# Reshaping a minibinder against a maleylpyruvate isomerase domain protein

The surface covered by the binder was mostly loops, with a few helices and short strands, and it mixed aromatic side chains with patches of acidic ones. It belonged to an actinomycete protein containing a mycothiol-dependent maleylpyruvate isomerase metal-binding domain.

Target sequence: MPVTPDDLDAAIGSVTAGLGQASGRDWSAVPGTGELTAWQTAEHLGDCLISYAGLLIARPSLPRFVCFEAVAEATAKPWELLEFVMVGGRVLGAVLRTTDPDVRAYHPSGEADIEGFAGMGCVEVLVHGEDMARGLGVTLDPPRDLCSRVLARMFPDVDAGDVDPWTALLWATDRTDLPGRPSREGWQWRSAPLDDPRSDRPNGS

Starting minibinder, 71 residues: MKTLNVSKAVYLRAKRLLARAGGRRVFVVVKPRRAKEPILYEVFEDFDEESGFPVLRLRDPDGEVYTANAV

Co-folded model of the target and the binder:
Amino acid sequence: MPVTPDDLDAAIGSVTAGLGQASGRDWSAVPGTGELTAWQTAEHLGDCLISYAGLLIARPSLPRFVCFEAVAEATAKPWELLEFVMVGGRVLGAVLRTTDPDVRAYHPSGEADIEGFAGMGCVEVLVHGEDMARGLGVTLDPPRDLCSRVLARMFPDVDAGDVDPWTALLWATDRTDLPGRPSREGWQWRSAPLDDPRSDRPNGS
Amino acid sequence: MKTLNVSKAVYLRAKRLLARAGGRRVFVVVKPRRAKEPILYEVFEDFDEESGFPVLRLRDPDGEVYTANAV
């Protein structure tokens, strides 16, 4: 089962509902991803979603990212940041639904197809959502079938066995450890189509 | 070569700094998930051996080199 724009909508819905429970917290006072606060992480997430739409529309002839950053006003409250993320997701979803399925566009991790951008969008939402949730003391509970399909599309070489798909996705992106499995430090996703003729060559060998 | 996942903001900042470096060494601060503290990486442009396309590399203080990815 492919990853679709409806999956992106579902990921955003699940994550924003969970994070909304912390709308009364000061998001600038808690950690998010890496060096960012939760406030900054939400802004980063909205910007990423809009930037993916930008890459699909612009299709730059050279391997380069978009020439803009989408930012929230400095006074934005948590509910406004969640609206920003939702808007970014809806913009990306609209572009995904209206772009010729043969289109490929640049991403720093490699050229991606429509499903690749949908999958990257889902990983951004789910995984940065978890980063924010941990800082905010909130538990996320995304649909497990969604997590399974995102894992299968974006991490085709990962074998999580019978591990819960949400936990497996977090392990695949180095947000958690699994007993008896190596860490996923330095993880990479697969942006390119899974049936890409170039994938017949050993990648990274 | 391992990947270092960085924010889009860090990725673009690194590219801007390199464009204006004039031969000077360029550094960015990143906090990988498993690091207790932020780490200072030297940034430089290189080429992917498989594709030949330009890529962004980061070198940690111990000399280990990573390819940057924006996530």

At the outset, the binder's first helix lay against target H44, D47 and F65. Its first strand ran beside target W187 and Q188, its C-terminus met target H128 and W189, and a basic loop faced target E35, D174 and D177.

All structures and outcomes here came from computational prediction, and none was measured in an assay. Each candidate was built on the best design so far, the incumbent, and compared with it. Changes always refer to binder residues.

## 1. K8Q + F53W

K8Q + F53W was predicted to be beneficial and became the incumbent. In the first helix, glutamine gave up the lysine's salt bridge to target D47, instead hydrogen bonding to target S51 and resting against C48 and F65. On the fourth strand, the larger tryptophan reached target P63 and Y106, where phenylalanine had made no lasting contact. Either change could have supplied the gain.

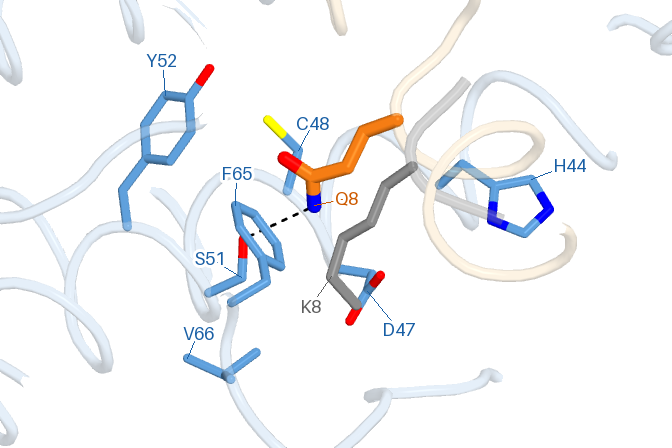
K8Q near target D47, C48, S51 and F65, with the old side chain gray, the new one orange and target residues blue. Each close-up shows one of several predicted models, with close polar atoms joined by dashes; the text counts only contacts that most of the models share.

## 2. T3L + K31L

T3L + K31L was expected to hurt badly and was dropped. On the first strand, leucine still leaned on target Q188 but lost the threonine's hydrogen bond. The leucine at loop position 31 kept the contacts with target G34 and E35. Removing a positive charge beside that glutamate may have mattered, but the contacts did not explain so large a loss.

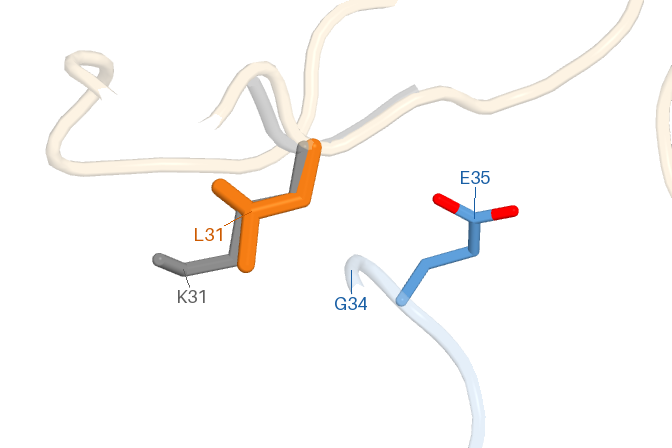
K31L beside target G34 and E35.

## 3. A9P + R16V

The prediction for A9P + R16V was strongly deleterious, and the incumbent stood. Binder A9 had touched target H44, while binder R16 had formed a salt bridge with target E69 and a hydrogen bond to the F68 backbone. The candidate could not be placed reliably. Proline and branched valine both suit helices poorly, so the first helix may have been disturbed.

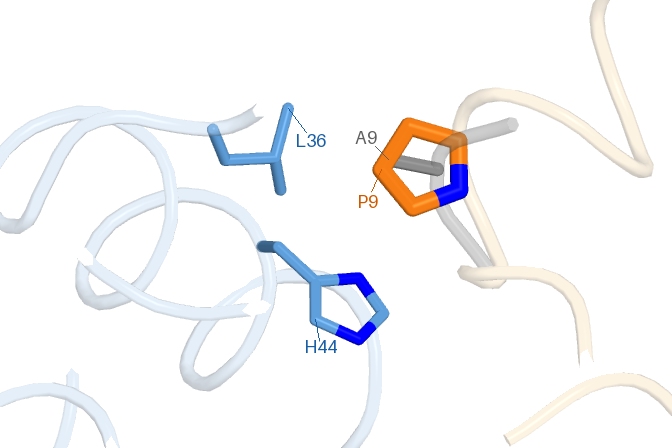
A9P with target L36 and H44.

## 4. Q8L + V71L

Q8L + V71L was predicted to be deleterious and was not kept. Leucine at position 8 settled against target H44, F65 and P108, but had no polar group to offer target S51. At the C-terminus, leucine stayed against target W187 and W189, although the backbone hydrogen bond to target H128 disappeared. Hydrophobic contact apparently did not repay the lost polar bonds.

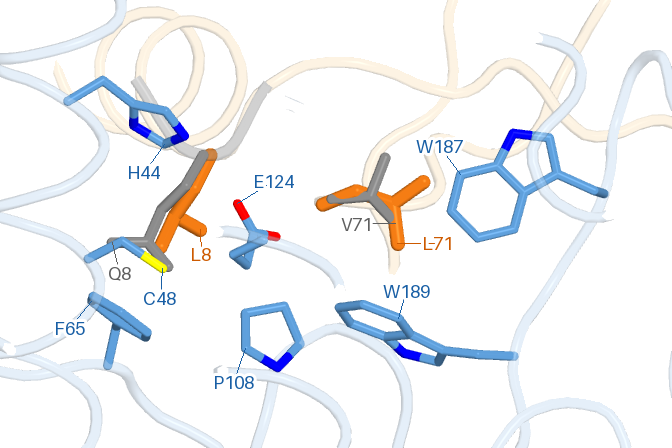
Q8L + V71L among target H44, F65, P108, W187 and W189.

## 5. L12Y + R34H

L12Y + R34H was expected to hurt severely, leaving the incumbent in place. Binder L12, in the first helix, had rested on target F65, and binder R34, in the basic loop, had formed salt bridges with target D174 and D177. A shorter, mostly neutral histidine would replace those poorly, but with no trustworthy model of the complex this remained an inference.

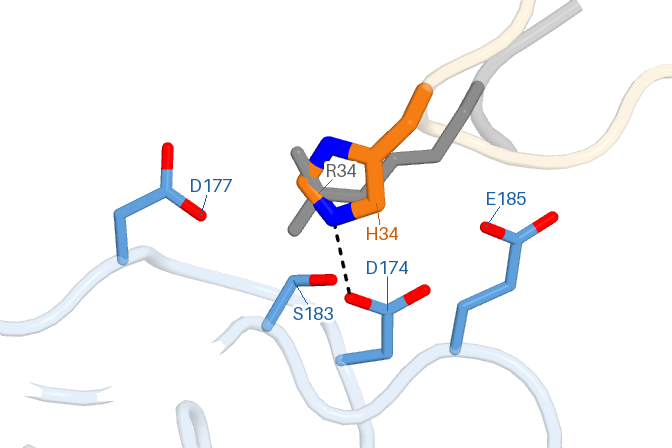
R34H near target D174, D177 and E185.

## 6. Q8Y + R16W

Q8Y + R16W was predicted to be highly deleterious and was discarded. No dependable binding arrangement emerged. Tyrosine may have crowded the site between target C48, S51 and F65, and tryptophan could not reproduce the arginine's charge pairing with target E69.

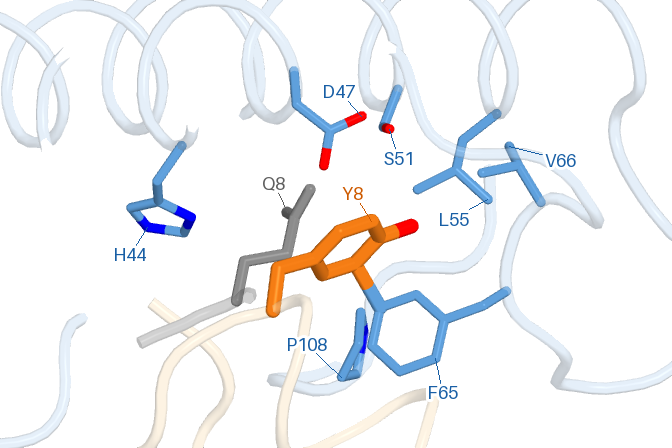
Q8Y amid target H44, D47, S51 and F65.

## 7. R16G + K31R

R16G + K31R was expected to hurt, so the incumbent remained. Glycine removed the links from helix position 16 to target F68 and E69. Arginine at position 31 preserved the charge and the backbone hydrogen bond to target E35, but no longer packed against that residue. Both losses could have contributed.

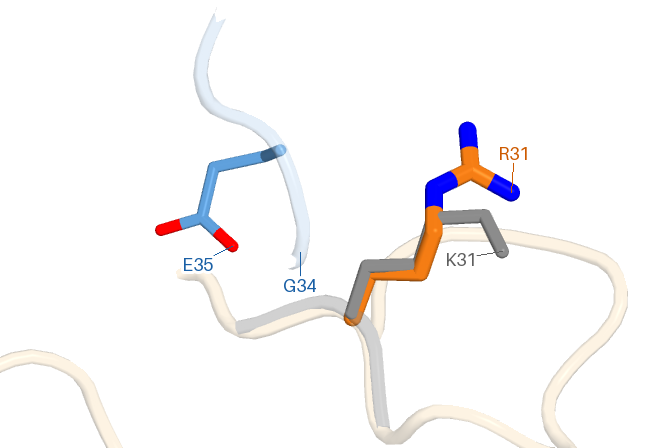
K31R next to target G34 and E35.

## 8. T3W + V10W

A strongly deleterious effect was predicted for T3W + V10W, which was set aside. Tryptophan at position 3 kept a hydrogen bond to target Q188 and added contact with G186. In the helix, valine had only grazed target E35, and its replacement found no stable partner. Binder K31 also lost its packing against target G34 and E35, suggesting that the added bulk shifted the basic loop.

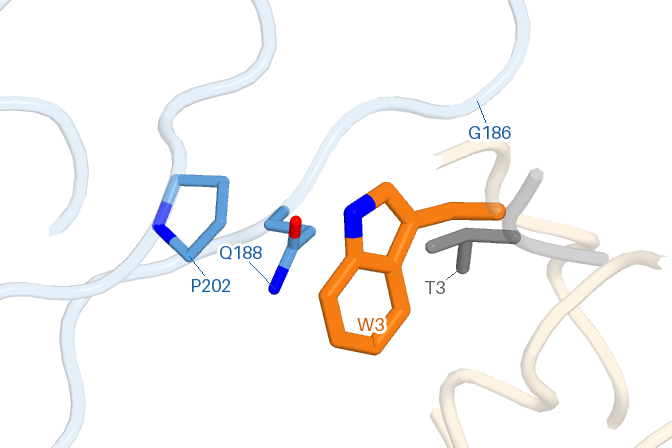
T3W with target G186, Q188 and P202.

## 9. T3I + A9G

T3I + A9G was expected to help, and both changes were carried forward. Isoleucine, whose branching suits a strand, lay against target Q188 without the threonine's hydrogen bond, so that bond appeared dispensable. Glycine gave up the alanine's contact with target H44 and merely brushed E69. Elsewhere, binder Q8 gained a hydrogen bond to target D47, binder L12 reached target E69, and binder N69 met target S109. The benefit may have come from a small resettling of the interface.

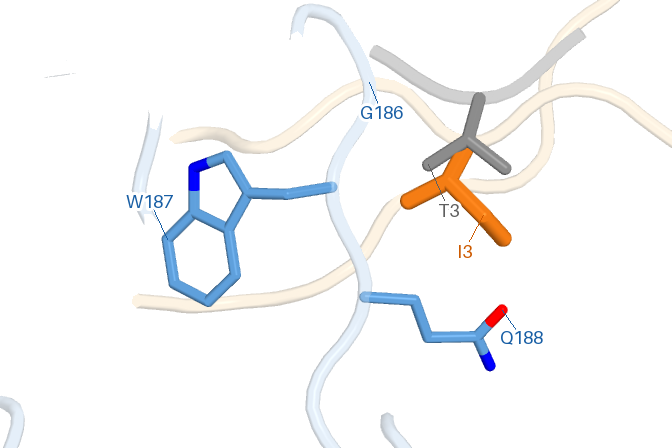
T3I alongside target G186, W187 and Q188.

## 10. L12Y + A70V

L12Y + A70V was predicted to be deleterious and did not replace the new incumbent. Tyrosine kept the leucine's contacts with target F65 and E69 and added a hydrogen bond to the target V66 backbone. On the fifth strand, valine touched target P108 as alanine had, but neighbouring binder N69 lost its packing against target S109. Space near the C-terminus may have been tight.

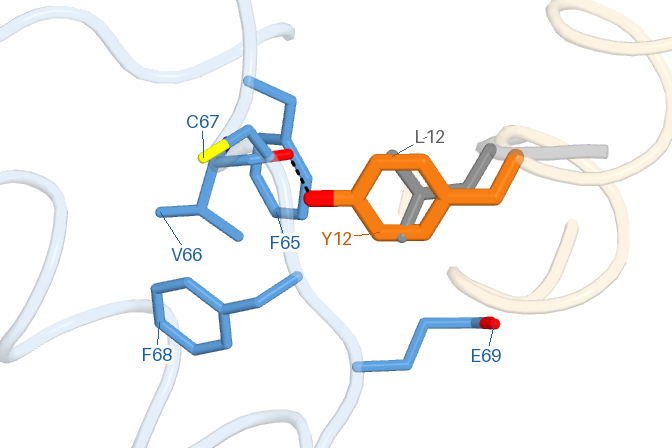
L12Y against the target loop from F65 to E69.

## 11. L17R + A70V

L17R + A70V was expected to hurt greatly and was dropped. Neither leucine nor arginine at helix position 17 engaged the target steadily, so any effect there was probably indirect. Valine again sat on target P108, and binder N69 again lost its packing against target S109. The repetition cast suspicion on A70V, without accounting for the size of this loss.

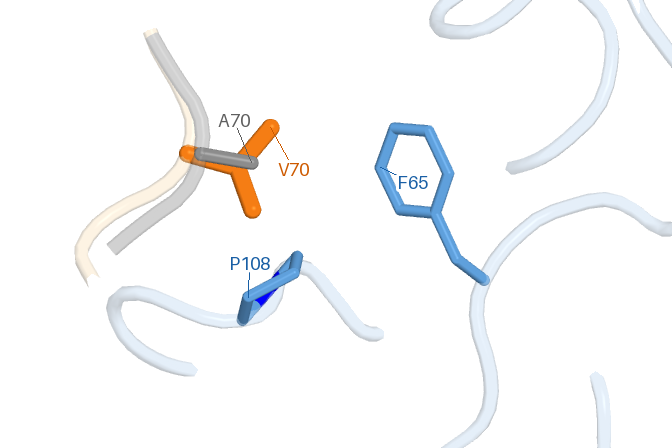
A70V near target F65 and P108.

## 12. L12Y + K15E

L12Y + K15E was predicted to be strongly beneficial and took over as incumbent. This time the tyrosine spread across target F65, C67, F68 and E69 and hydrogen bonded to the F68 backbone. One helical turn along, glutamate met target R64, where lysine had lacked a steady partner. The charges were now complementary, although no salt bridge was seen there. Binder R13 did gain one with target E69. Since L12Y had also appeared in two losing candidates, its value probably depended on the accompanying changes.

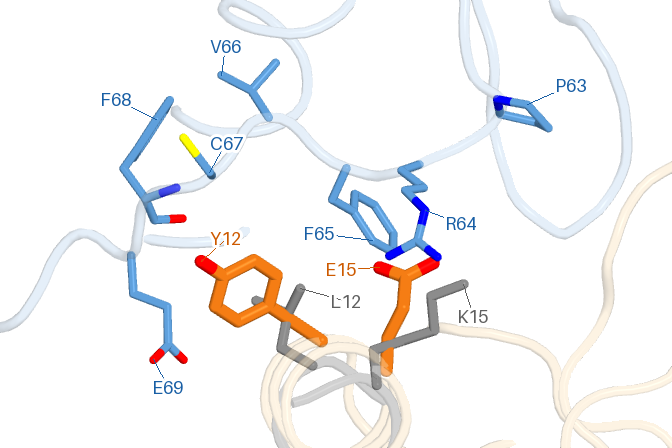
L12Y + K15E along the target loop from P63 to E69.

## 13. Q8V + R33Q

Q8V + R33Q was expected to hurt and was not retained. Valine packed against target H44, C48 and F65 but forfeited the hydrogen bond to S51. In the basic loop, arginine had bonded to the target D174 backbone and lain against D174 and R175, whereas glutamine only skimmed them. Relieving the like charge near target R134 seemingly did not offset these losses.

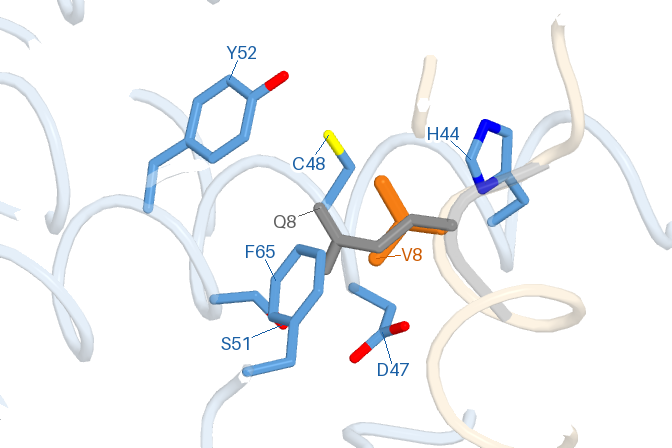
Q8V among target H44, C48, S51 and F65.

## 14. E15W + R34W

For E15W + R34W the prediction was severely deleterious, and the incumbent held. The candidate had no reliable position on the target. It had lost both the acid facing target R64 and the arginine pairing with target D174 and D177, and bulky neutral rings were presumably poor substitutes.

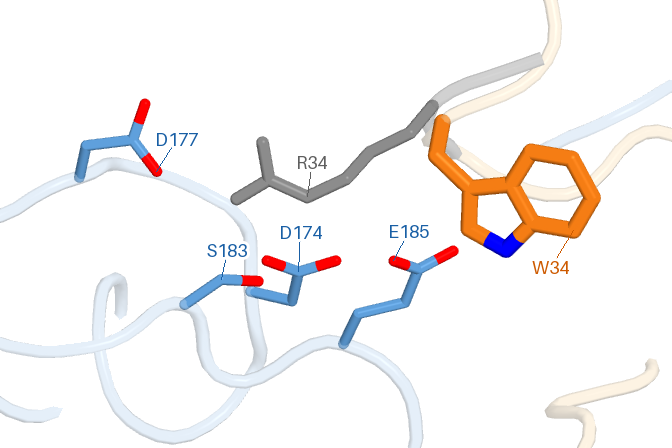
R34W, laid onto the incumbent's pose, near target D174, D177 and E185.

## 15. M1H + R33D

M1H + R33D was expected to hurt substantially and was rejected. At the N-terminus, histidine lost only the methionine's glancing contact with target S205. Aspartate formed a salt bridge with target R175, but gave up the hydrogen bond to target D174 and put a negative charge beside that acid. Binder Y12 also lost its packing against target F65 and its bond to F68, suggesting that the disturbance spread beyond the loop.

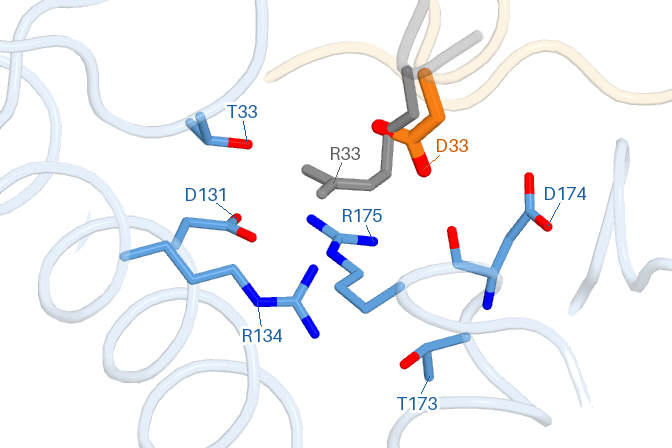
R33D with target R134, D174 and R175.

## The final design and what the target favored

Candidate 12 was the best overall, carrying T3I + K8Q + A9G + L12Y + K15E + F53W. It was predicted to be far better than the starting design, with a confidently modelled interface.

Final sequence: MKILNVSQGVYYRAERLLARAGGRRVFVVVKPRRAKEPILYEVFEDFDEESGWPVLRLRDPDGEVYTANAV

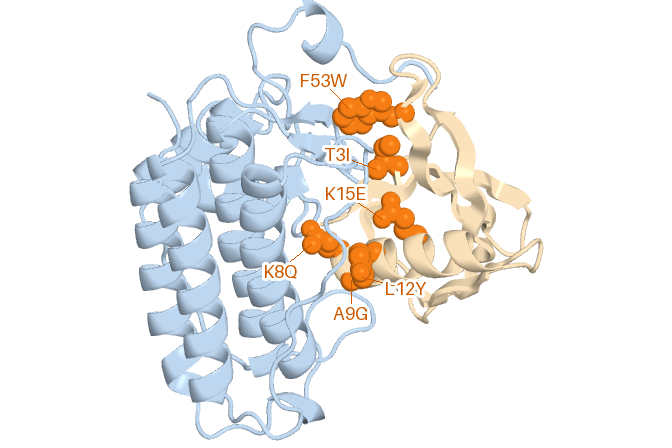
The final complex, with the target pale blue, the binder pale orange and side chains that differ from the start as orange spheres.

Because changes came in pairs, the preferences at single positions remained inferences. On the binder's first helix, the predictions favored a modest polar side chain at 8 for target S51, glycine at 9, tyrosine at 12 across the target's F65 to E69 loop, and an acid at 15 facing target R64. On the strands they favored isoleucine at 3 against target Q188 and tryptophan at 53 over target P63 and Y106. They also favored keeping binder R16, the basic K31, R33 and R34 opposite the target's acidic loops, and the small A70 and V71, whose backbones bonded to target histidines.

The predictions went against candidates that put hydrophobic or aromatic residues at binder position 8, proline at 9, tryptophan at 10 or larger side chains at the C-terminus, and against every candidate that replaced a charged residue at 31, 33 or 34.